Mutating an antibody against a helix-turn-helix domain

The target was a DNA binding HTH domain-containing protein from unclassified Deltaproteobacteria.

Target sequence: MDSGKTYASAKALERCVSDCEKTVIIHALRRTKGDTTMAAQMLGTTKRSLAGKIHKYEIDCTQFESE

Starting antibody Fv, numbered sequentially along each chain: VH: EVQLLESGGGLVQPGGSLRLSCAASGFIVRYAIMSWVRQAPGKGLEWVSAIRGISGRTYYADSVKGRFTISRDNSKNTLYLQMNSLRDEDTAVYYCAKLAKGAYGYWADDWGQGTLVTVSS VL: DIQMTQSPSSLSASVGDRVTITCQASQDIDFDLNWYQQRPGKAPKLLIFEADFLKTGVPSRFSGSGSGTDFTFTISSLQPEDIATYYCQQVDNSSMTFGQGTKLEIK

The predicted pose of the binder on its target:
């Protein structure tokens, strides 16, 4: 078994799922103008779970603040 | 790669003025929350000032209000701290920092190397 | 205005020891608490943000926990390179508040 490449096909699927999840999270954050409590409600998740995803995808929430 | 490079520190007499610069690369200062943090010799970290990205709103610690002005030149991607009416207690290493925001708050994600300001008779 | 109180102010421990530093906020800050390391003569470096998220590239021996007003920073097995001063910090509407710092030395 190739130890360094066991996840080649899972990596392709994982990347697709990750890109979609990141996009949905960014959309919710834009609609709520960075209100993560409201964004978590829109996404059907908890604020703490959303915080973990924001960290995972390296999303800087300053971009969602209104002027 | 985010990089921050402070300059403009030096020796100045009480009552004098000095302008610090922080040249930024790897991000656009206009959209970032930028901050100045200082550290007196042998002491802890003390926040000085911040400027919010798009709005340009500025914030100051009580210890420096009315004497220091944070600003930026977006065409040069550079942050400034104008320090007037300097006092002995303003002697410190001054750091430039870029803030990031998450779900609960902010943190200083990137720091410059610092520039020393010495206020002495 | 929020005040941050760190304990202890200084600490001496042996290589391999578990080190714990605490930080108390004067009011509830939820998870808005960060931890920084500053090695002698260097700029501060972010280790942990929002109480328990580890910054990318930070060794897993570092961890954080807590919420509300009481927060803990832990080094599970102290290494010689961990000689530094450690600061907790929160940001309230772009103003920062730092704890007074904990100077960590190795016996």
């Amino acid at each position: 078994m190739d130890s360094g490449k066991t996840y080649a096909s899972a990596k392709a699927l994982e990347r697709c799922v990750s890109d979609c999840e990141k996009t949905v999270i960014i959309h919710a954050l834009r609609r709520t103008k960075g209100d993560t409590t409201m964004a978590a409600q829109m996404l059907g998740t908890t604020k703490r779970s959303l915080a973990g995803k924001i960290h995972k995808y390296e999303i800087d929430c300053t971009q969602f603040e209104s002027e | 790669e985010v990089q921050l490079l402070e300059s403009g520190g030096g020796l100045v007499q009480p009552g004098g003025s000095l302008r610090l610069s922080c040249a930024a690369s790897g991000f656009i200062v206009r959209y970032a929350i930028m901050s100045w943090v200082r550290q007196a010799p042998g002491k802890g970290l003390e926040w000085v000032s911040a400027i919010r990205g798009i709005s340009g709103r500025t914030y100051y610690a009580d210890s420096v209000k009315g004497r220091f002005t944070i600003s930026r030149d977006n065409s040069k991607n550079t942050l400034y701290l104008q320090m007037n009416s300097l006092r002995d207690e303003d002697t410190a290493v001054y750091y430039c920092a870029k803030l990031a925001k998450g779900a609960y708050g902010y943190w200083a994600d990137d720091w410059g190397q610092g520039t020393l300001v010495t206020v002495s008779s | 205005d929020i005040q941050m109180t760190q304990s202890p102010s200084s600490l001496s421990a042996s290589v391999g020891d578990r080190v714990t530093i605490t930080c108390q906020a004067s009011q509830d800050i939820d998870f808005d608490l960060n931890w920084y390391q500053q090695r002698p003569g260097k700029a501060p470096k972010l280790l942990i943000f929002e109480a328990d998220f580890l910054k990318t590239g930070v060794p897993s021996r570092f961890s954080g926990s807590g919420s509300g007003t009481d927060f803990t920073f832990t080094i599970s097995s102290l290494q010689p390179e961990d000689i530094a001063t450690y600061y907790c910090q929160q940001v309230d509407n772009s103003s920062m508040t730092f704890g007074q710092g904990t100077k960590l030395e190795i016996k």

All structures and binding effects here were computational predictions, not experimental measurements.

Step 1. Evaluating heavy-chain p.Ile54His and p.Tyr104Glu suggested poorer binding than the starting parent. Tyr104, in CDR-H3, had packed against target Lys47 and Ala51 and hydrogen-bonded to the Arg48 backbone. Glutamate traded this for one salt bridge to Lys47, while His54 settled against target Glu67. Heavy-chain Ala103 also lost target Thr36. A matching charge may have been a poor substitute for a ring lying along the helix.

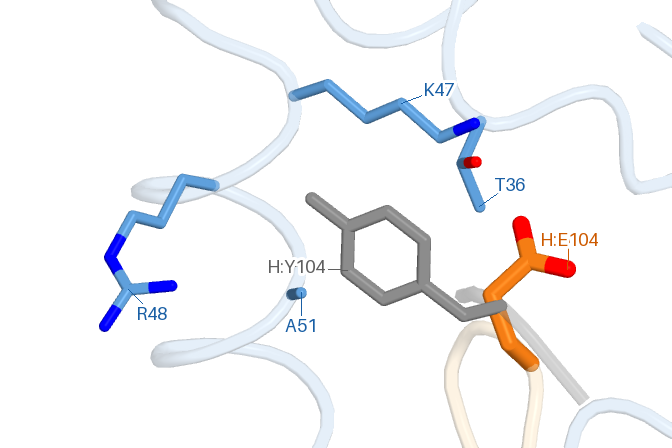
Heavy-chain p.Tyr104Glu beside target Lys47, Arg48 and Ala51, with the old side chain gray, the new one orange and the target blue. Dashes in these pictures mark polar contacts in a single prediction; the text follows the consensus of the predictions, so the two can differ.

Step 2. When it came to heavy-chain p.Ile33Arg and p.Tyr104Asp with light-chain p.Phe31Asn, predicted binding got much worse. Asp104 only grazed target Lys47, and Asn31 gave up phenylalanine's packing on target Arg48. Arg33 exchanged packing on target Thr62 for a salt bridge to Glu65, but heavy-chain Arg52 and Lys101 lost their bridges to that same glutamate. The new arginine may simply have displaced them.

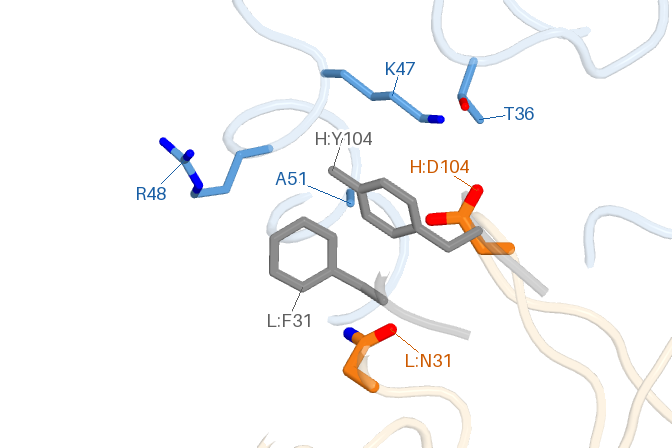
Heavy-chain p.Tyr104Asp and light-chain p.Phe31Asn near target Lys47, Arg48 and Ala51.

Step 3. Heavy-chain p.Ile54Arg and p.Lys101Arg with light-chain p.Phe31Tyr made the antibody stickier in the prediction, and this became the parent. Arg101 kept lysine's backbone hydrogen bonds to target Asp60 and Cys61 and its salt bridge to Glu65. It added a hydrogen bond to the target Gly34 backbone, plausibly because arginine offers more donors. Arg54 packed on target Glu67, which isoleucine had only brushed, and Tyr31 stayed on Arg48. The gain could not be assigned to any one mutation.

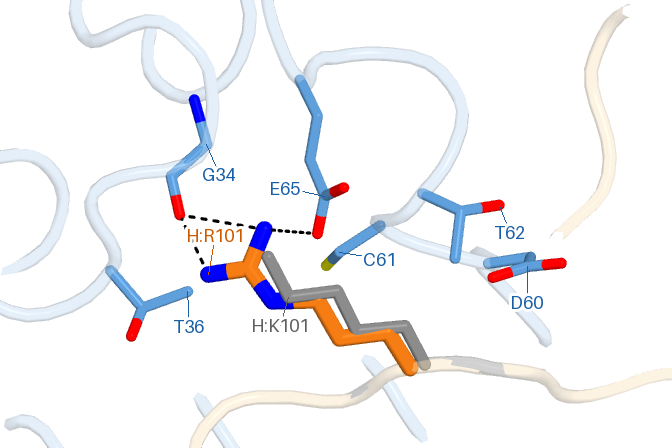
Heavy-chain p.Lys101Arg among target Gly34, Asp60, Cys61 and Glu65.

Step 4. Modelling heavy-chain p.Arg54Ile and p.Tyr104Asn with light-chain p.Tyr31Phe pointed to far poorer binding. Asn104 hardly reached target Lys47, where tyrosine had covered Lys47, Arg48 and Ala51. Ile54 let go of target Glu67, and Phe31 no longer held Arg48. Those two reversions confounded the result, but glutamate, aspartate and asparagine at 104 had now all accompanied losses, suggesting that the ring mattered.

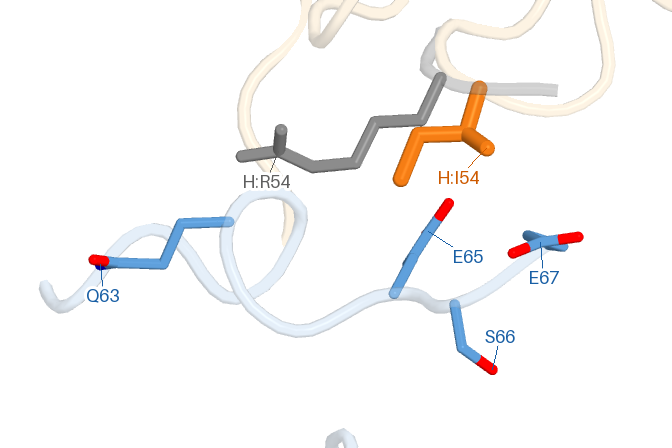
Heavy-chain p.Arg54Ile near target Glu65, Ser66 and Glu67.

Step 5. With heavy-chain p.Gly53Leu, p.Ser55Gly and p.Trp107His, predicted binding got better, and all three were carried forward. In CDR-H2, Leu53 packed on target Glu67, which Gly53 had not held, while positions 54 and 55 released it. Heavy-chain Arg52 gained a hydrogen bond to the Glu67 backbone. The loop may have found a better fit to the target's tail. Position 107 made no steady contact before or after.

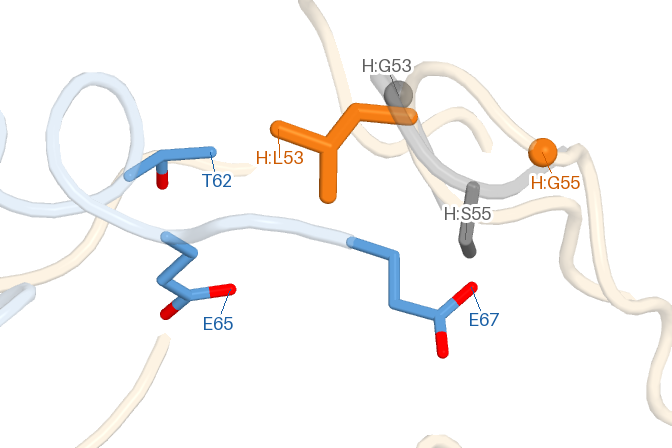
Heavy-chain p.Gly53Leu and p.Ser55Gly near target Glu65 and Glu67.

Step 6. Heavy-chain p.Arg52Lys and p.Arg101Thr with light-chain p.Phe53Ile left the antibody far less sticky in the model, with no reliable placement on the target. In the parent, both arginines had formed salt bridges to target Glu65, and Phe53 had covered target Arg48, Ala51, Gly52 and His55. Threonine lacks arginine's charge and reach, and isoleucine lacks a flat face, so two regions may have been weakened together.

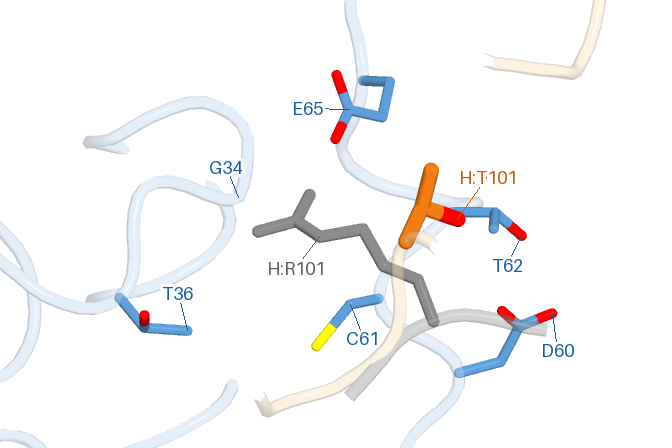
Heavy-chain p.Arg101Thr with target Gly34, Asp60, Cys61 and Glu65.

Step 7. Evaluating heavy-chain p.Ala100Tyr with light-chain p.Asp52Asn and p.Leu54Ile suggested roughly unchanged binding, so the parent stayed. Tyr100 packed on target Asp60, which alanine had scarcely touched. Asn52 held target Arg48 by a hydrogen bond instead of a salt bridge, and Ile54 lost a faint contact with His55. These effects were either small or offset one another.

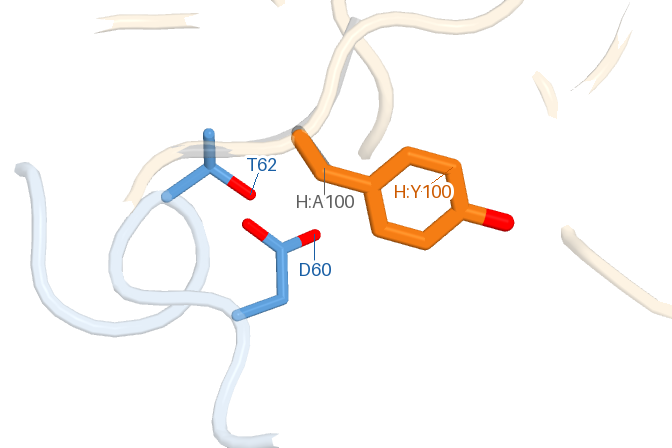
Heavy-chain p.Ala100Tyr beside target Asp60 and Thr62.

Step 8. As for heavy-chain p.Gly102Asn with light-chain p.Ser95Pro, predicted binding got better, giving a new parent. Gly102 had only skimmed the target. Asparagine packed against target Ile54 and His55 and hydrogen-bonded to the backbones of Ala51 and His55, as a small amide is well suited to do. Light-chain Glu50 gained a salt bridge to target Arg48, though heavy-chain Tyr104 lost its hydrogen bond there. Position 95 had no steady contact either way, making Asn102 the likelier contributor, although it was not tested alone.

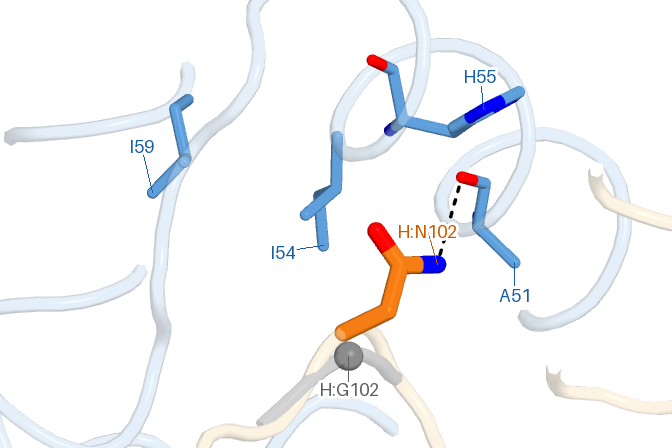
Heavy-chain p.Gly102Asn against target Ala51, Ile54 and His55.

Step 9. Heavy-chain p.Asn102Leu with light-chain p.Tyr31Met and p.Thr56Ser rendered the antibody much less sticky by prediction. Leu102 still packed on target His55, but its hydrocarbon side chain could not replace the amide's hydrogen bonds. Met31 lost the packing on target Arg48, and Ser56 lost threonine's packing and hydrogen bond with Glu58. Heavy-chain Arg101 also dropped its bond to target Asp60, so the damage was probably shared.

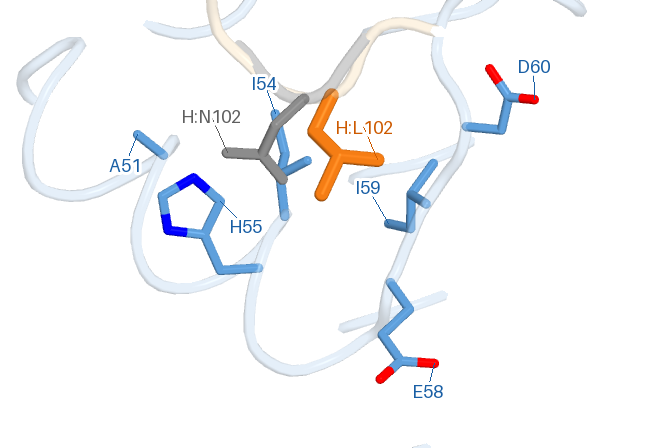
Heavy-chain p.Asn102Leu near target Ala51, Ile54, His55 and Asp60.

Step 10. Modelling heavy-chain p.Arg54Val and p.Tyr106Arg with light-chain p.Phe49Tyr indicated far poorer binding and gave no dependable complex. Tyr106 had packed on target Thr62 and Glu65 and hydrogen-bonded to the latter, Arg54 had rested on Glu67, and Phe49 on His55. Another arginine near Glu65 might have crowded those already there, but without a trustworthy structure the cause remained open.

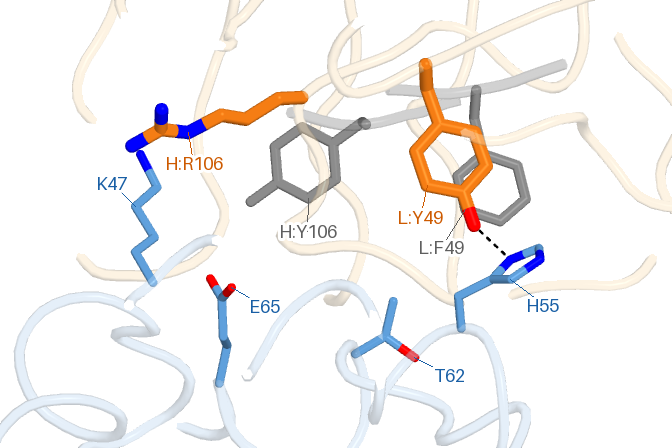
Heavy-chain p.Tyr106Arg and light-chain p.Phe49Tyr with target His55, Thr62 and Glu65.

Step 11. When it came to heavy-chain p.Leu53Arg and p.Arg54Leu with light-chain p.Phe49Leu, predicted binding stayed about where it was, and the parent was kept. Leu53 had by now been packing on target Glu65. Arg53 instead bonded to that residue's backbone and packed on Gln63. Leu54 lay on target Glu67 as arginine had, suggesting that charge at 54 was dispensable in this setting. Light-chain Leu49 barely reached target His55.

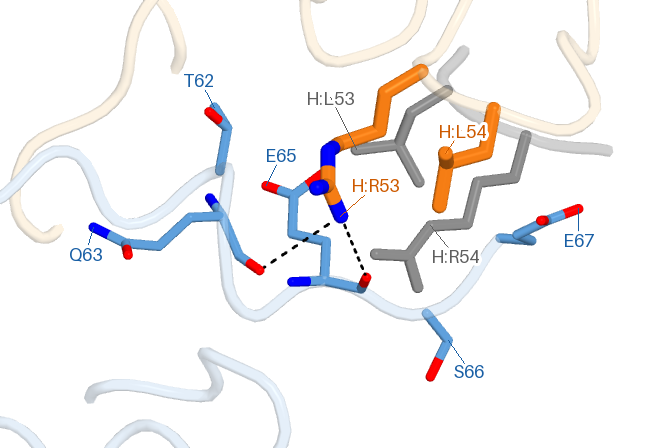
Heavy-chain p.Leu53Arg and p.Arg54Leu along target Gln63, Glu65 and Glu67.

Step 12. Heavy-chain p.Leu53Ile and p.Ala100Leu made the modelled antibody far less sticky. Ile53 still packed on target Glu65, and Leu100 gained packing on Asp60. Next door, however, heavy-chain Arg101 lost its bond to Asp60, and Asn102 swapped its bonds to target Ala51 and His55 for one to the Ile59 backbone. Leu100 may have nudged CDR-H3 out of position. Bulk alone seemed an incomplete explanation, since Tyr100 had been tolerated before Asn102 arrived.

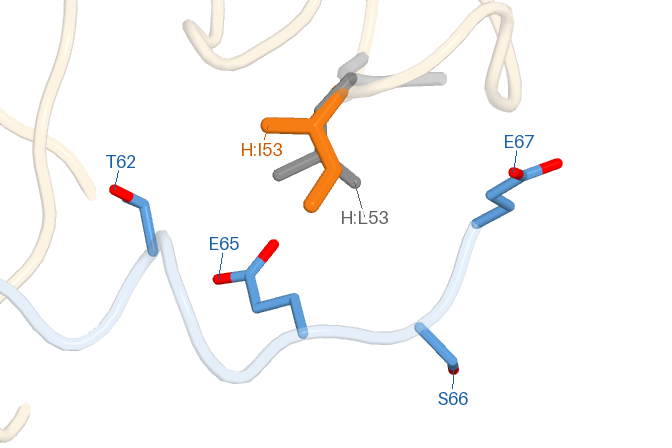
Heavy-chain p.Leu53Ile near target Glu65, Ser66 and Glu67.

Step 13. Evaluating heavy-chain p.Asn102His, p.Ala103His and p.Tyr106Ser suggested much poorer binding, and the antibody could not be placed with confidence. Asn102 and Ala103 had sat close against the target, with Ala103 packing on Thr36 and Ala51 and bonding to Thr36 through its backbone. Two histidine rings may not have fitted there. Serine also removed the ring that had covered target Thr62 and Glu65.

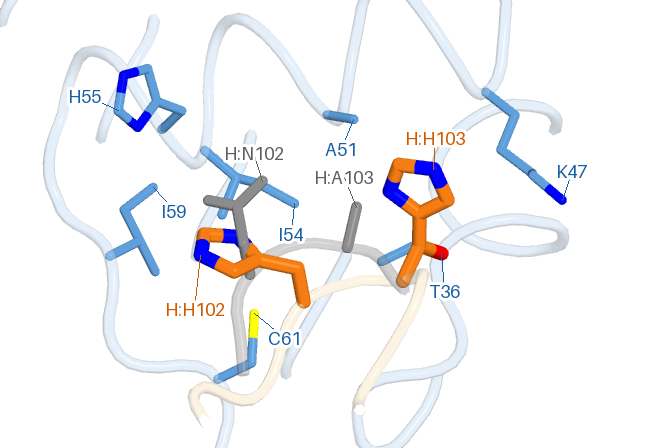
Heavy-chain p.Asn102His and p.Ala103His with target Thr36, Ala51, Ile54 and His55.

Step 14. With heavy-chain p.Arg101Ser and light-chain p.Phe49Val and p.Glu50Arg, predicted binding got far worse, again without a credible complex. Serine could not supply Arg101's salt bridge to target Glu65, and valine shrank the side chain that had met His55. Glu50 had paired with target Arg48, so an arginine there probably introduced repulsion.

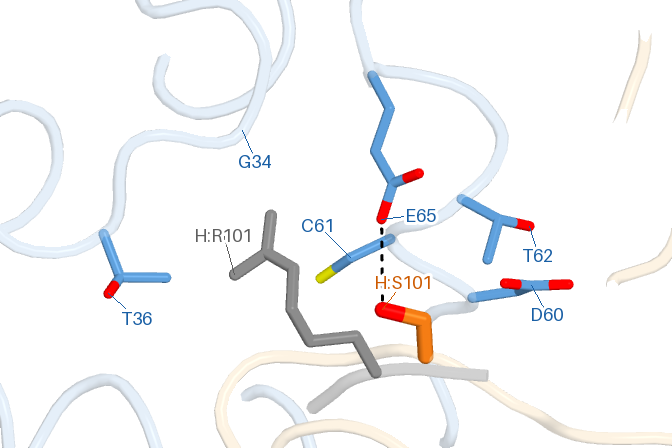
Heavy-chain p.Arg101Ser with target Gly34, Asp60, Cys61 and Glu65.

Step 15. Heavy-chain p.Ile33Val and p.Arg54Asp with light-chain p.Phe49Pro rendered the antibody less sticky in the prediction. Val33 preserved the packing on target Thr62. Asp54 lost target Glu67, plausibly through repulsion between like charges, and Pro49 lost His55. Heavy-chain Asn102 also lost its hold on target Ala51 and His55, so the disturbance spread beyond the mutated sites.

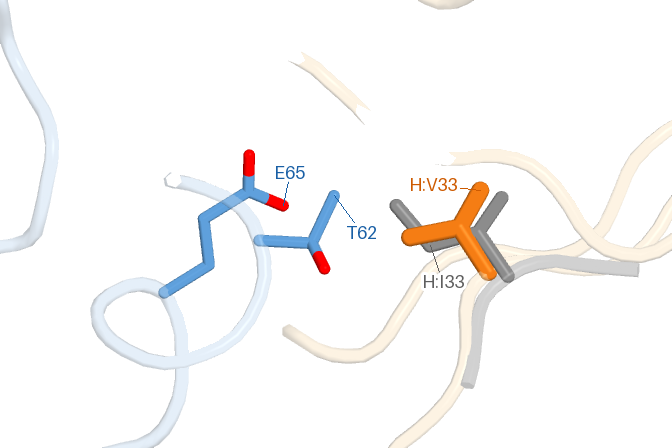
Heavy-chain p.Ile33Val beside target Thr62 and Glu65.

The best design was the parent from step 8, predicted to bind far better than the start and with a confidently modelled interface. It carried heavy-chain p.Gly53Leu, p.Ile54Arg, p.Ser55Gly, p.Lys101Arg, p.Gly102Asn and p.Trp107His, plus light-chain p.Phe31Tyr and p.Ser95Pro.

Final sequence: VH: EVQLLESGGGLVQPGGSLRLSCAASGFIVRYAIMSWVRQAPGKGLEWVSAIRLRGGRTYYADSVKGRFTISRDNSKNTLYLQMNSLRDEDTAVYYCAKLARNAYGYHADDWGQGTLVTVSS VL: DIQMTQSPSSLSASVGDRVTITCQASQDIDYDLNWYQQRPGKAPKLLIFEADFLKTGVPSRFSGSGSGTDFTFTISSLQPEDIATYYCQQVDNSPMTFGQGTKLEIK

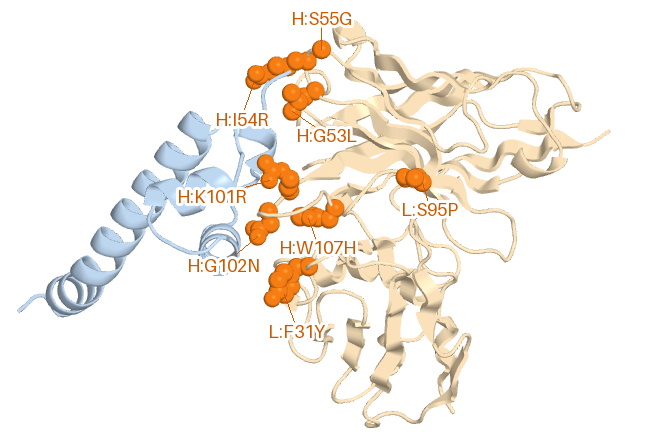
The final complex, with the target pale blue, the antibody pale orange and side chains that differ from the start as orange spheres.

For this target, the predictions favored an interface built around heavy-chain CDR-H3. That meant arginine at 101 to reach target Gly34 and Glu65, asparagine at 102 for the backbone of Ala51 and His55, and a small residue at 103 against Thr36. Tyrosines at 104 and 106 covered the Lys47 to Ala51 stretch and the Thr62 and Glu65 patch, respectively. At the target's acidic tail, heavy-chain Arg52 supplied another salt bridge, while 53 and 54 accepted leucine and arginine in either order.

On the light chain, the predictions favored aromatic residues at 31 and 53 against the target helix, Glu50 and an acid or amide at 52 facing target Arg48, and Thr56 at target Glu58. Phenylalanine at 49 met target His55, with leucine tolerated in one combination.

Although mutations were always tested in groups, the predictions argued against removing the heavy-chain tyrosines, shortening residue 101, crowding 102 and 103, or placing like charges opposite target Arg48 or Glu67. New contacts did not pay when established ones were lost alongside them.